The target is dynein light chain.

Target sequence: MAQHALTAVIKLCEMEPEMQGFAIETGIRAAQDKSNEQEIASYIKKTFEEKYQPNWHCIVGRNFGAHVTFEAKNYIYFYIGQMGVLLFKSA

Starting nanobody, numbered sequentially along the chain: EVQLVESGGGLVQPGGSLRLSCAASGGTISGYFMGWFRQAPGKEREFVAAIDTGSGLTAYADSVKGRFTISADNSKNTAYLQMNSLKPEDTAVYYCAKHIGGAGTDWGQGTLVTVSS

A model of the two together, with the target as the first chain:
């Protein structure tokens, strides 16, 4: 679990600063606590829906392409180590 | 409510370095995410870096990765941003933030960094 295991890098973001901070915090916590990508994605989605209301979608994986439509100011794509996290709101 | 005071801003040449400090009072930084944001003239405030003061895990905007290093000293109740290889586009007011999960964010007043020849 050494310090070299996890550093997050934001690749693309359309979120207000407070929401952005919460997304990064939630992603890092999920990566520390969960054992696979699906559990990480589920945790992040559910956490965001509790705070910001449905419908949020989260995709977690090491190698994926994505092109999605999202509600303005409700999109972030970041890496935790080598693992990509895409989080966005769409009806 | 915590009070956050930034310091260390100033005028620096391209390629130079600065170290920003964020001293907290009225509350601890230990166990919280501390962050740096910046706002250039005419732009929205943008994320720069964050640290989980409990675990030491860090996050960076892609534009500063490899040039900036965030750190924290819980015993001094202070967060730091080491900025190296500064570029004119790094010119902004830099704000320290304490993120308390879902409860919101405490902001400092900001410190100006100007990168110019």
């Amino acid at each position: 679990m050494a310090q070299h295991a996890l550093t997050a890098v934001i690749k693309l973001c359309e979120m207000e600063p407070e929401m952005q901070g919460f997304a990064i915090e939630t992603g890092i916590r999920a990566a520390q606590d969960k054992s696979n990508e699906q559990e990480i994605a589920s945790y992040i989605k559910k956490t965001f829906e509790e705070k910001y209301q449905p419908n949020w979608h989260c995709i977690v994986g090491r190698n994926f392409g994505a092109h999605v439509t999202f509600e303005a100011k409700n999109y972030i794509y970041f890496y935790i180590g080598q693992m990509g996290v895409l989080l966005f709101k769409s009806a | 409510e915590v009070q956050l005071v930034e310091s260390g801003g100033g005028l620096v040449q391209p390629g130079g370095s600065l170290r920003l400090s964020c001293a907290a009072s009225g509350g601890t930084i230990s166990g919280y995410f501390m962050g740096w944001f910046r706002q250039a003239p005419g732009k929205e405030r943008e994320f720069v870096a964050a640290i989980d003061t409990g675990s030491g895990l860090t996050a960076y905007a892609d534009s500063v990765k490899g040039r900036f290093t965030i750190s924290a000293d819980n015993s001094k109740n202070t967060a730091y941003l080491q900025m190296n290889s500064l570029k004119p586009e790094d010119t902004a007011v830099y704000y320290c933030a304490k993120h308390i999960g879902g409860a919101g964010t405490d902001w400092g007043q900001g410190t100006l960094v100007t990168v110019s020849s």

All structures and outcomes below are computational predictions, untested by experiment.

## Step 1: D52F and T105S

With D52F and T105S, the modelled interface deteriorates sharply. In the starting design, our first reference, Asp52 in CDR2 only grazes the target's Gln32, while Thr105 in CDR3 rests against the target's Glu18. The variant cannot be placed reliably, so it is unclear whether the added ring or the lost methyl group matters more. Neither swap is kept.

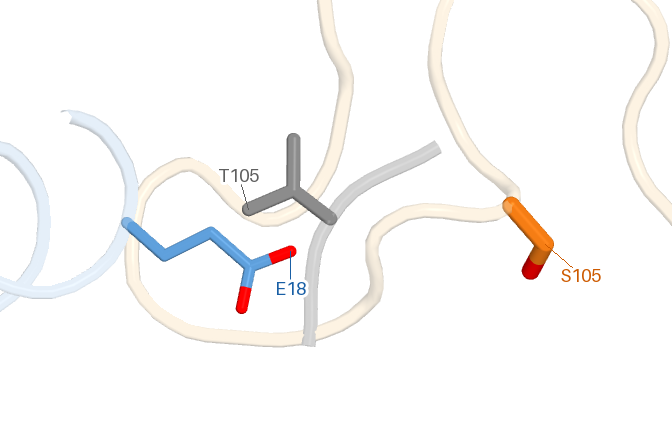
T105S near the target's Glu18, overlaid on the earlier pose, with the old side chain gray, the new one orange and target residues blue. Only one of the repeated predictions is pictured each time, with dashes for its possible hydrogen bonds; the text follows the consensus of the predictions, so the two can differ.

## Step 2: Y32S, T58V and I100L

Together, Y32S, T58V and I100L are computed to be favorable. Thr58 in CDR2 makes a backbone hydrogen bond with the target's Ala8. Val58 keeps it, bonds to Leu6 too and leans on Thr7, plausibly because valine suits an extended strand.

In CDR3, Leu100 reaches the target's Gly21, whereas Ile100 had no lasting contact. Position 32 in CDR1 has none before or after. The binder's Trp107 gains packing and a hydrogen bond with Glu18, while its His99 loses packing with Phe22 and a hydrogen bond to Glu25. No single swap can be credited, and all three enter the reference.

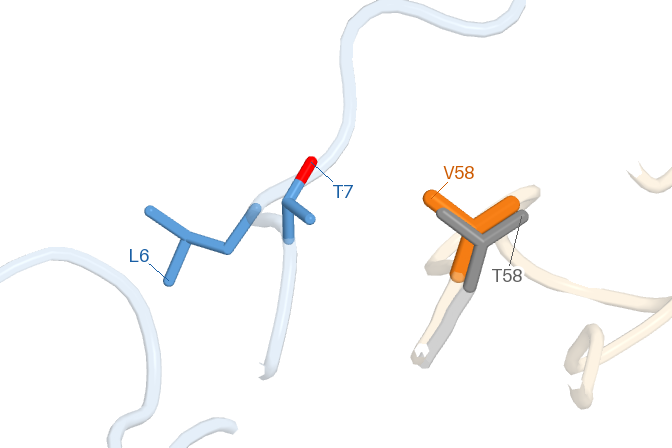
T58V beside the target's Leu6 and Thr7.

## Step 3: F33V

On its own, F33V is predicted to be damaging. Phe33 in CDR1 lies across Glu25, Ile28 and Arg29 on a target helix, where its ring can cover isoleucine and the nonpolar stems of the charged residues. Valine is apparently too short, as it holds none of these contacts. The binder's Trp107 also stops packing against Glu18. Phe33 stays.

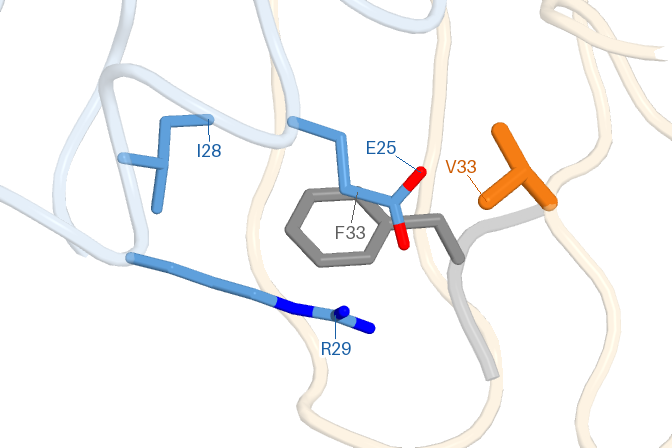
F33V with the target's Glu25, Ile28 and Arg29.

## Step 4: A103L

The A103L swap leaves the modelled interface essentially unchanged. Ala103 in CDR3 only brushes the target's Lys51, and leucine finds no consistent partner. Extra hydrophobic bulk seems to offer little without a surface to bury it against, and the reference keeps alanine.

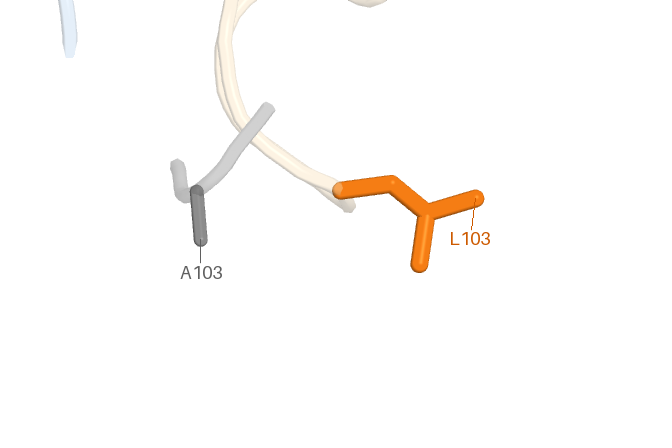
A103L, with the old binder overlaid on the new pose and no target residue near enough to draw.

## Step 5: F33K and L100S

Combining F33K with L100S is computed to be strongly unfavorable. The swaps replace the ring covering the target's Glu25, Ile28 and Arg29, and the leucine touching its Gly21, with polar side chains. No dependable binding mode emerges. Lost nonpolar packing is a likely cause, and both swaps are dropped.

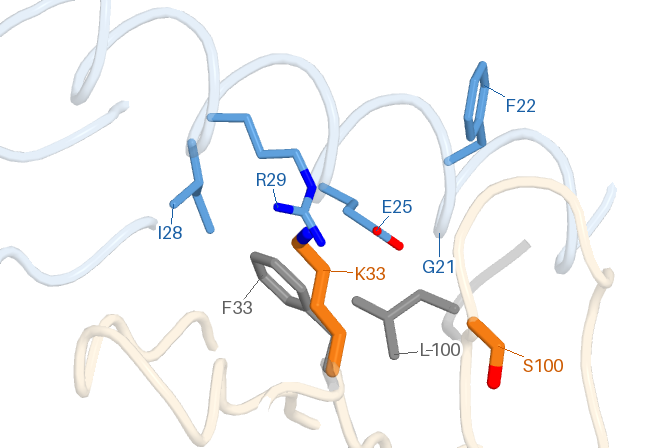
F33K and L100S overlaid on the earlier pose, near the target's Gly21, Phe22, Glu25, Ile28 and Arg29.

## Step 6: G101S

G101S is predicted to be tolerated, with no clear gain. Gly101 in CDR3 skims the target's Glu18, Gly21 and Phe22, and serine makes firmer contact with Phe22. So small an addition may bury too little surface to matter. The reference is unchanged.

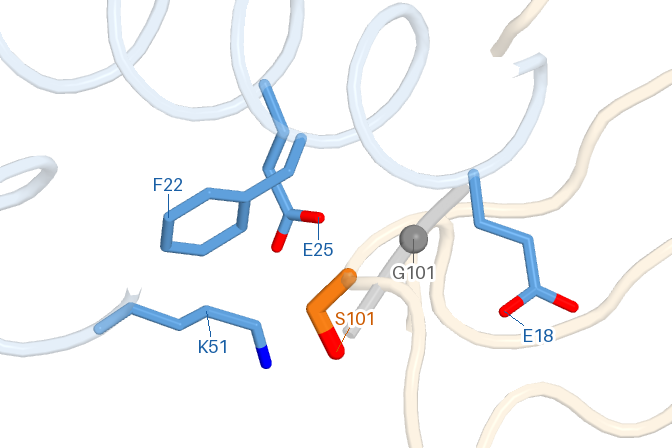
G101S among the target's Glu18, Phe22, Glu25 and Lys51.

## Step 7: G31N and L57A

The modelled interface improves greatly with G31N and L57A. Leu57 in CDR2 touches the target's Ala5, Leu6, Ile28 and Gln32, while alanine retains only Leu6. Position 31 in CDR1 has no persistent target contact as either residue, and the binder's Thr105 picks up packing against Glu18.

A smaller side chain at 57 may let CDR2 settle more comfortably between the target's strand and helix, although an indirect effect of Asn31 cannot be excluded. This variant becomes the reference.

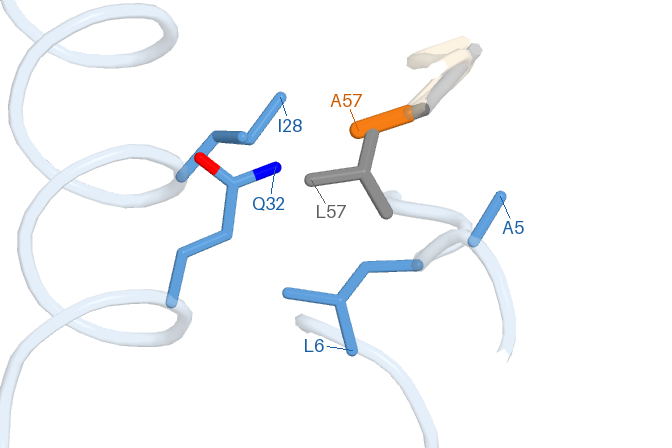
L57A with the target's Ala5, Leu6, Ile28 and Gln32.

## Step 8: F33G, A57M and G101H

The set F33G, A57M and G101H is predicted to be severely damaging. Glycine removes the ring that covers the target's helix, methionine adds bulk beside its Leu6, and histidine enlarges a CDR3 position that only skirts the surface. The resulting placement is too uncertain to reveal new contacts or separate these effects. All three are discarded.

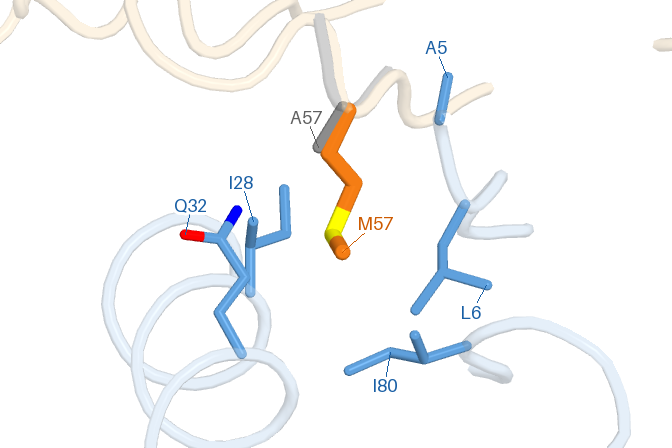
A57M near the target's Ala5, Leu6, Ile28, Gln32 and Ile80.

## Step 9: F33H, A57F and T105I

Introducing F33H, A57F and T105I makes the modelled interface deteriorate markedly. The smaller, more polar ring of His33 keeps the target's Glu25 but loses Ile28 and Arg29. Phe57 reaches beyond Leu6 to Ala8, Ile28 and Ile80, and Ile105 still meets Glu18, although the binder's Trp107 loses its hydrogen bond there. The wider contact at 57 either fails to compensate or is itself a burden. The reference stands.

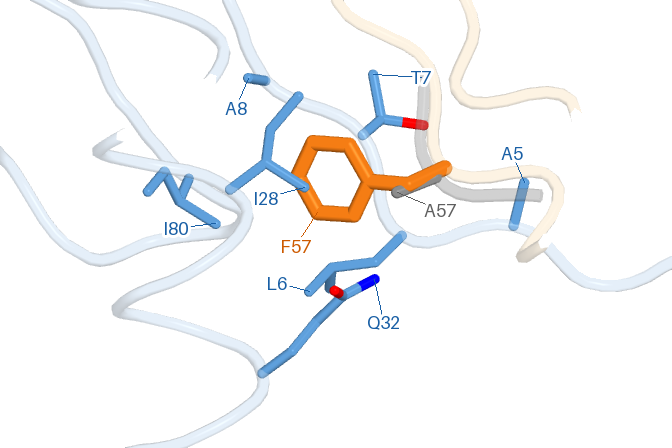
A57F amid target residues including Leu6, Ala8, Ile28 and Ile80.

## Step 10: F33L, V58T and G101S

F33L, V58T and G101S are jointly computed to be very unfavorable. Leu33 touches the target's Gly21 instead of Glu25, Ile28 and Arg29. Thr58 preserves the backbone pairing and trades packing against Thr7 for a hydrogen bond, while Ser101 stays peripheral. The binder's Trp107 again loses its bond to Glu18. Since G101S alone was neutral earlier and the pairing survives, losing Phe33 is the leading suspect. None is retained.

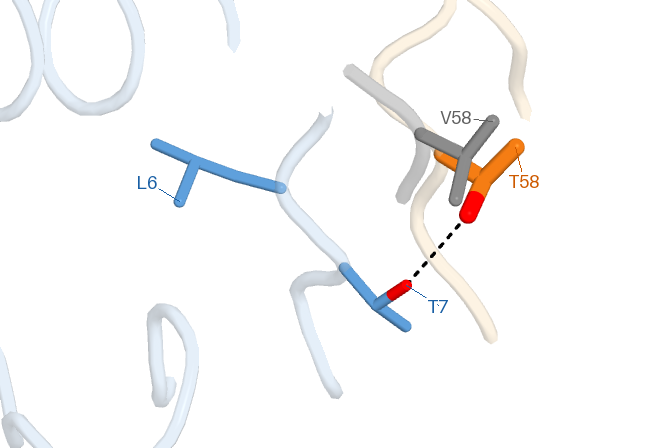
V58T alongside the target's Leu6 and Thr7.

## Step 11: F33R and G101R

The pair F33R and G101R is predicted to be highly damaging. Arg101, replacing a marginal glycine, forms a salt bridge with the target's Glu25, but Arg33 abandons the patch that phenylalanine covered and meets Gly21.

The binder's Asp52 now lies near the like-charged Glu25. Its Glu44 loses a salt bridge to Lys73, Phe47 loses Ile24, and Ser55 loses its hydrogen bond to Gln32. The new charge pair seems unable to offset such widespread disruption, so the reference is kept.

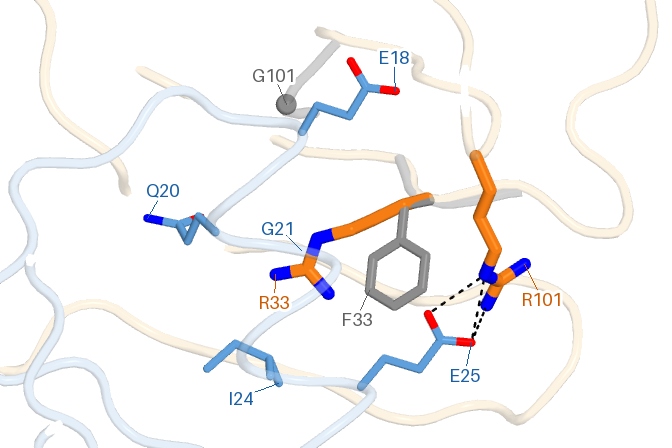
F33R and G101R near the target's Glu18, Gln20, Gly21, Ile24 and Glu25, with the old binder overlaid on the new pose.

## Step 12: V58F and A59K

With V58F and A59K in CDR2, the modelled interface deteriorates drastically. Val58 pairs with the backbone of the target's Leu6 and Ala8, and Ala59 nestles against Ala8. The variant has no trustworthy pose. A bulky ring and a long, charged side chain may not fit where the backbones approach so closely, and neither goes forward.

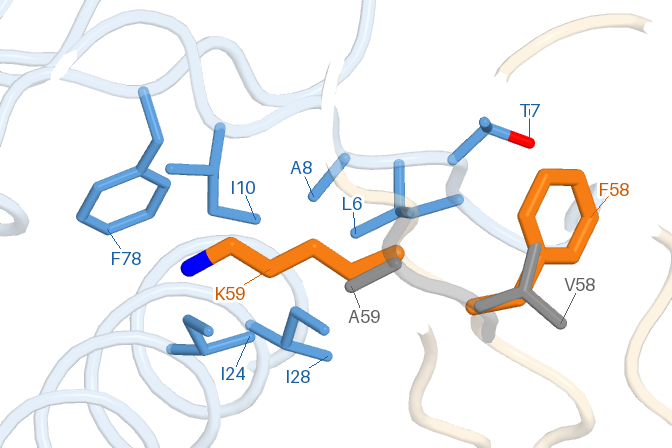
V58F and A59K overlaid on the earlier pose, near target residues including Leu6, Thr7, Ala8 and Ile24.

## Step 13: A57V

A57V alone is computed to be unfavorable. Valine keeps alanine's contact with the target's Leu6 and adds Ile28, while the binder's Tyr60 gains Thr7. These extra contacts do not explain the decline. Still, the result fits the leucine, methionine and phenylalanine variants in suggesting that position 57 prefers a small side chain. Alanine remains.

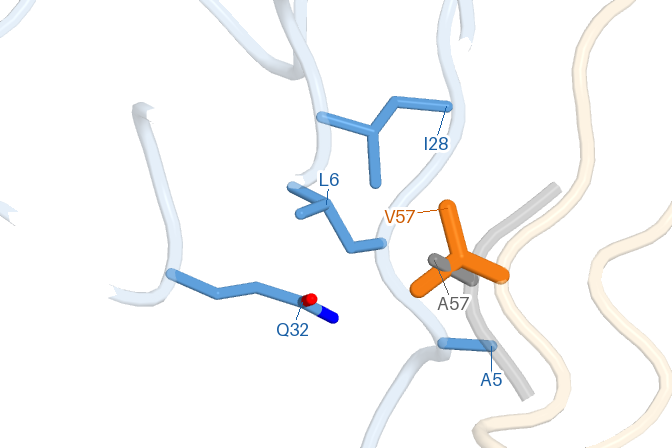
A57V with the target's Ala5, Leu6, Ile28 and Gln32.

## Step 14: S55N and G102R

Together, S55N and G102R are computed to be roughly neutral. Asn55 in CDR2 preserves serine's hydrogen bond to the target's Gln32. In CDR3, where Gly102 hardly reaches the target's Lys51, Arg102 makes a backbone hydrogen bond to it and lies against Phe22 and Glu50. The binder's Asp52 also gains a salt bridge with Arg29. The cost of immobilizing and desolvating polar side chains may cancel these gains. Neither swap is adopted.

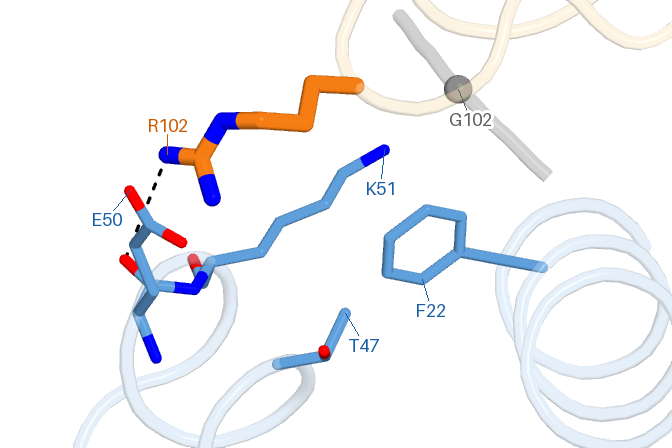
G102R by the target's Phe22, Thr47, Glu50 and Lys51.

## Step 15: A59L and G102M

The modelled interface deteriorates badly under A59L and G102M. Met102 adds packing with the target's Glu50 and Lys51, and Leu59 extends past Ala8 to Ile24 and Ile28. However, the binder's Val58 loses contact with Thr7 and its backbone bond to Ala8, and Tyr60 loses its backbone bond to Ile10. Leucine probably wedges the paired strands apart, though it is not tried alone. The reference holds.

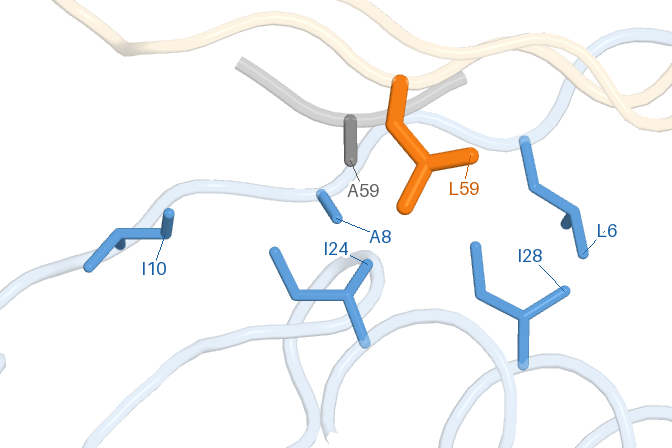
A59L among the target's Leu6, Ala8, Ile10, Ile24 and Ile28.

## Step 16: S55R

S55R is predicted to be advantageous. Ser55 in CDR2 hydrogen-bonds to the target's Gln32, whereas arginine lies along Gln32 and forms a salt bridge with Asp33. Its length and positive charge appear well matched to this acidic spot. The swap joins the reference.

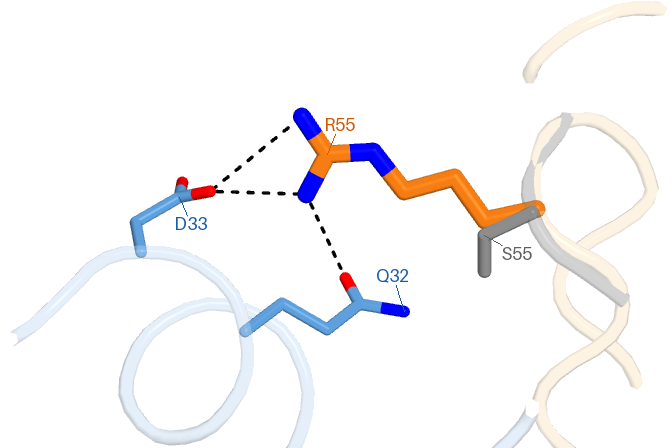
S55R with the target's Gln32 and Asp33.

## What the predictions favor

The best design carries G31N, Y32S, S55R, L57A, T58V and I100L. Its interface is confidently modelled and much improved over the start.

Final sequence: EVQLVESGGGLVQPGGSLRLSCAASGGTISNSFMGWFRQAPGKEREFVAAIDTGRGAVAYADSVKGRFTISADNSKNTAYLQMNSLKPEDTAVYYCAKHLGGAGTDWGQGTLVTVSS

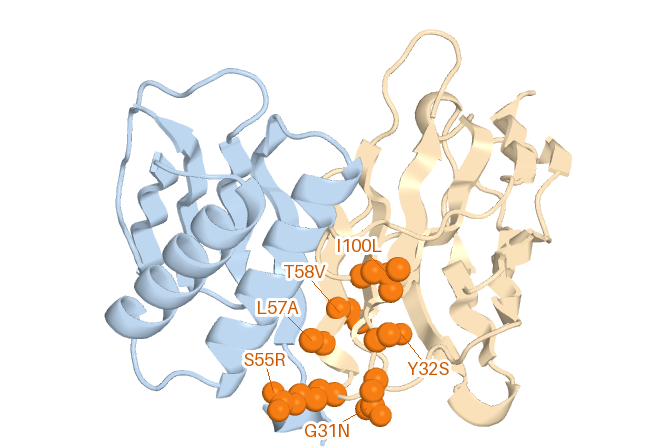
The final complex, with the target pale blue, the binder pale orange and the side chains changed from the start as orange spheres.

The predictions favor a binder that pairs its backbone with the target's strand, using Val58, Tyr60 and Asp62 against Leu6, Ala8 and Ile10. The neighboring binder positions 57 and 59 do best as alanine. On the adjacent target helix, Glu25, Ile28 and Arg29 appear to want a large nonpolar ring at position 33, since every variant lacking Phe33 fares worse. Asp33 on the target suits a long, positive side chain at 55.

The framework, never varied here, supplies further contacts. Phe37 meets the target's Pro17, Phe47 covers Ile10, Gln20 and Ile24, and Glu44 and Asp62 form salt bridges with Lys73 and Lys11. In CDR3, His99 and Thr105 touch the target's Gly21 and Glu18, while enlarging positions 101 to 103 brings no computed benefit.

The changes to avoid are replacing Phe33 and crowding the paired strands, even when a larger side chain adds contacts.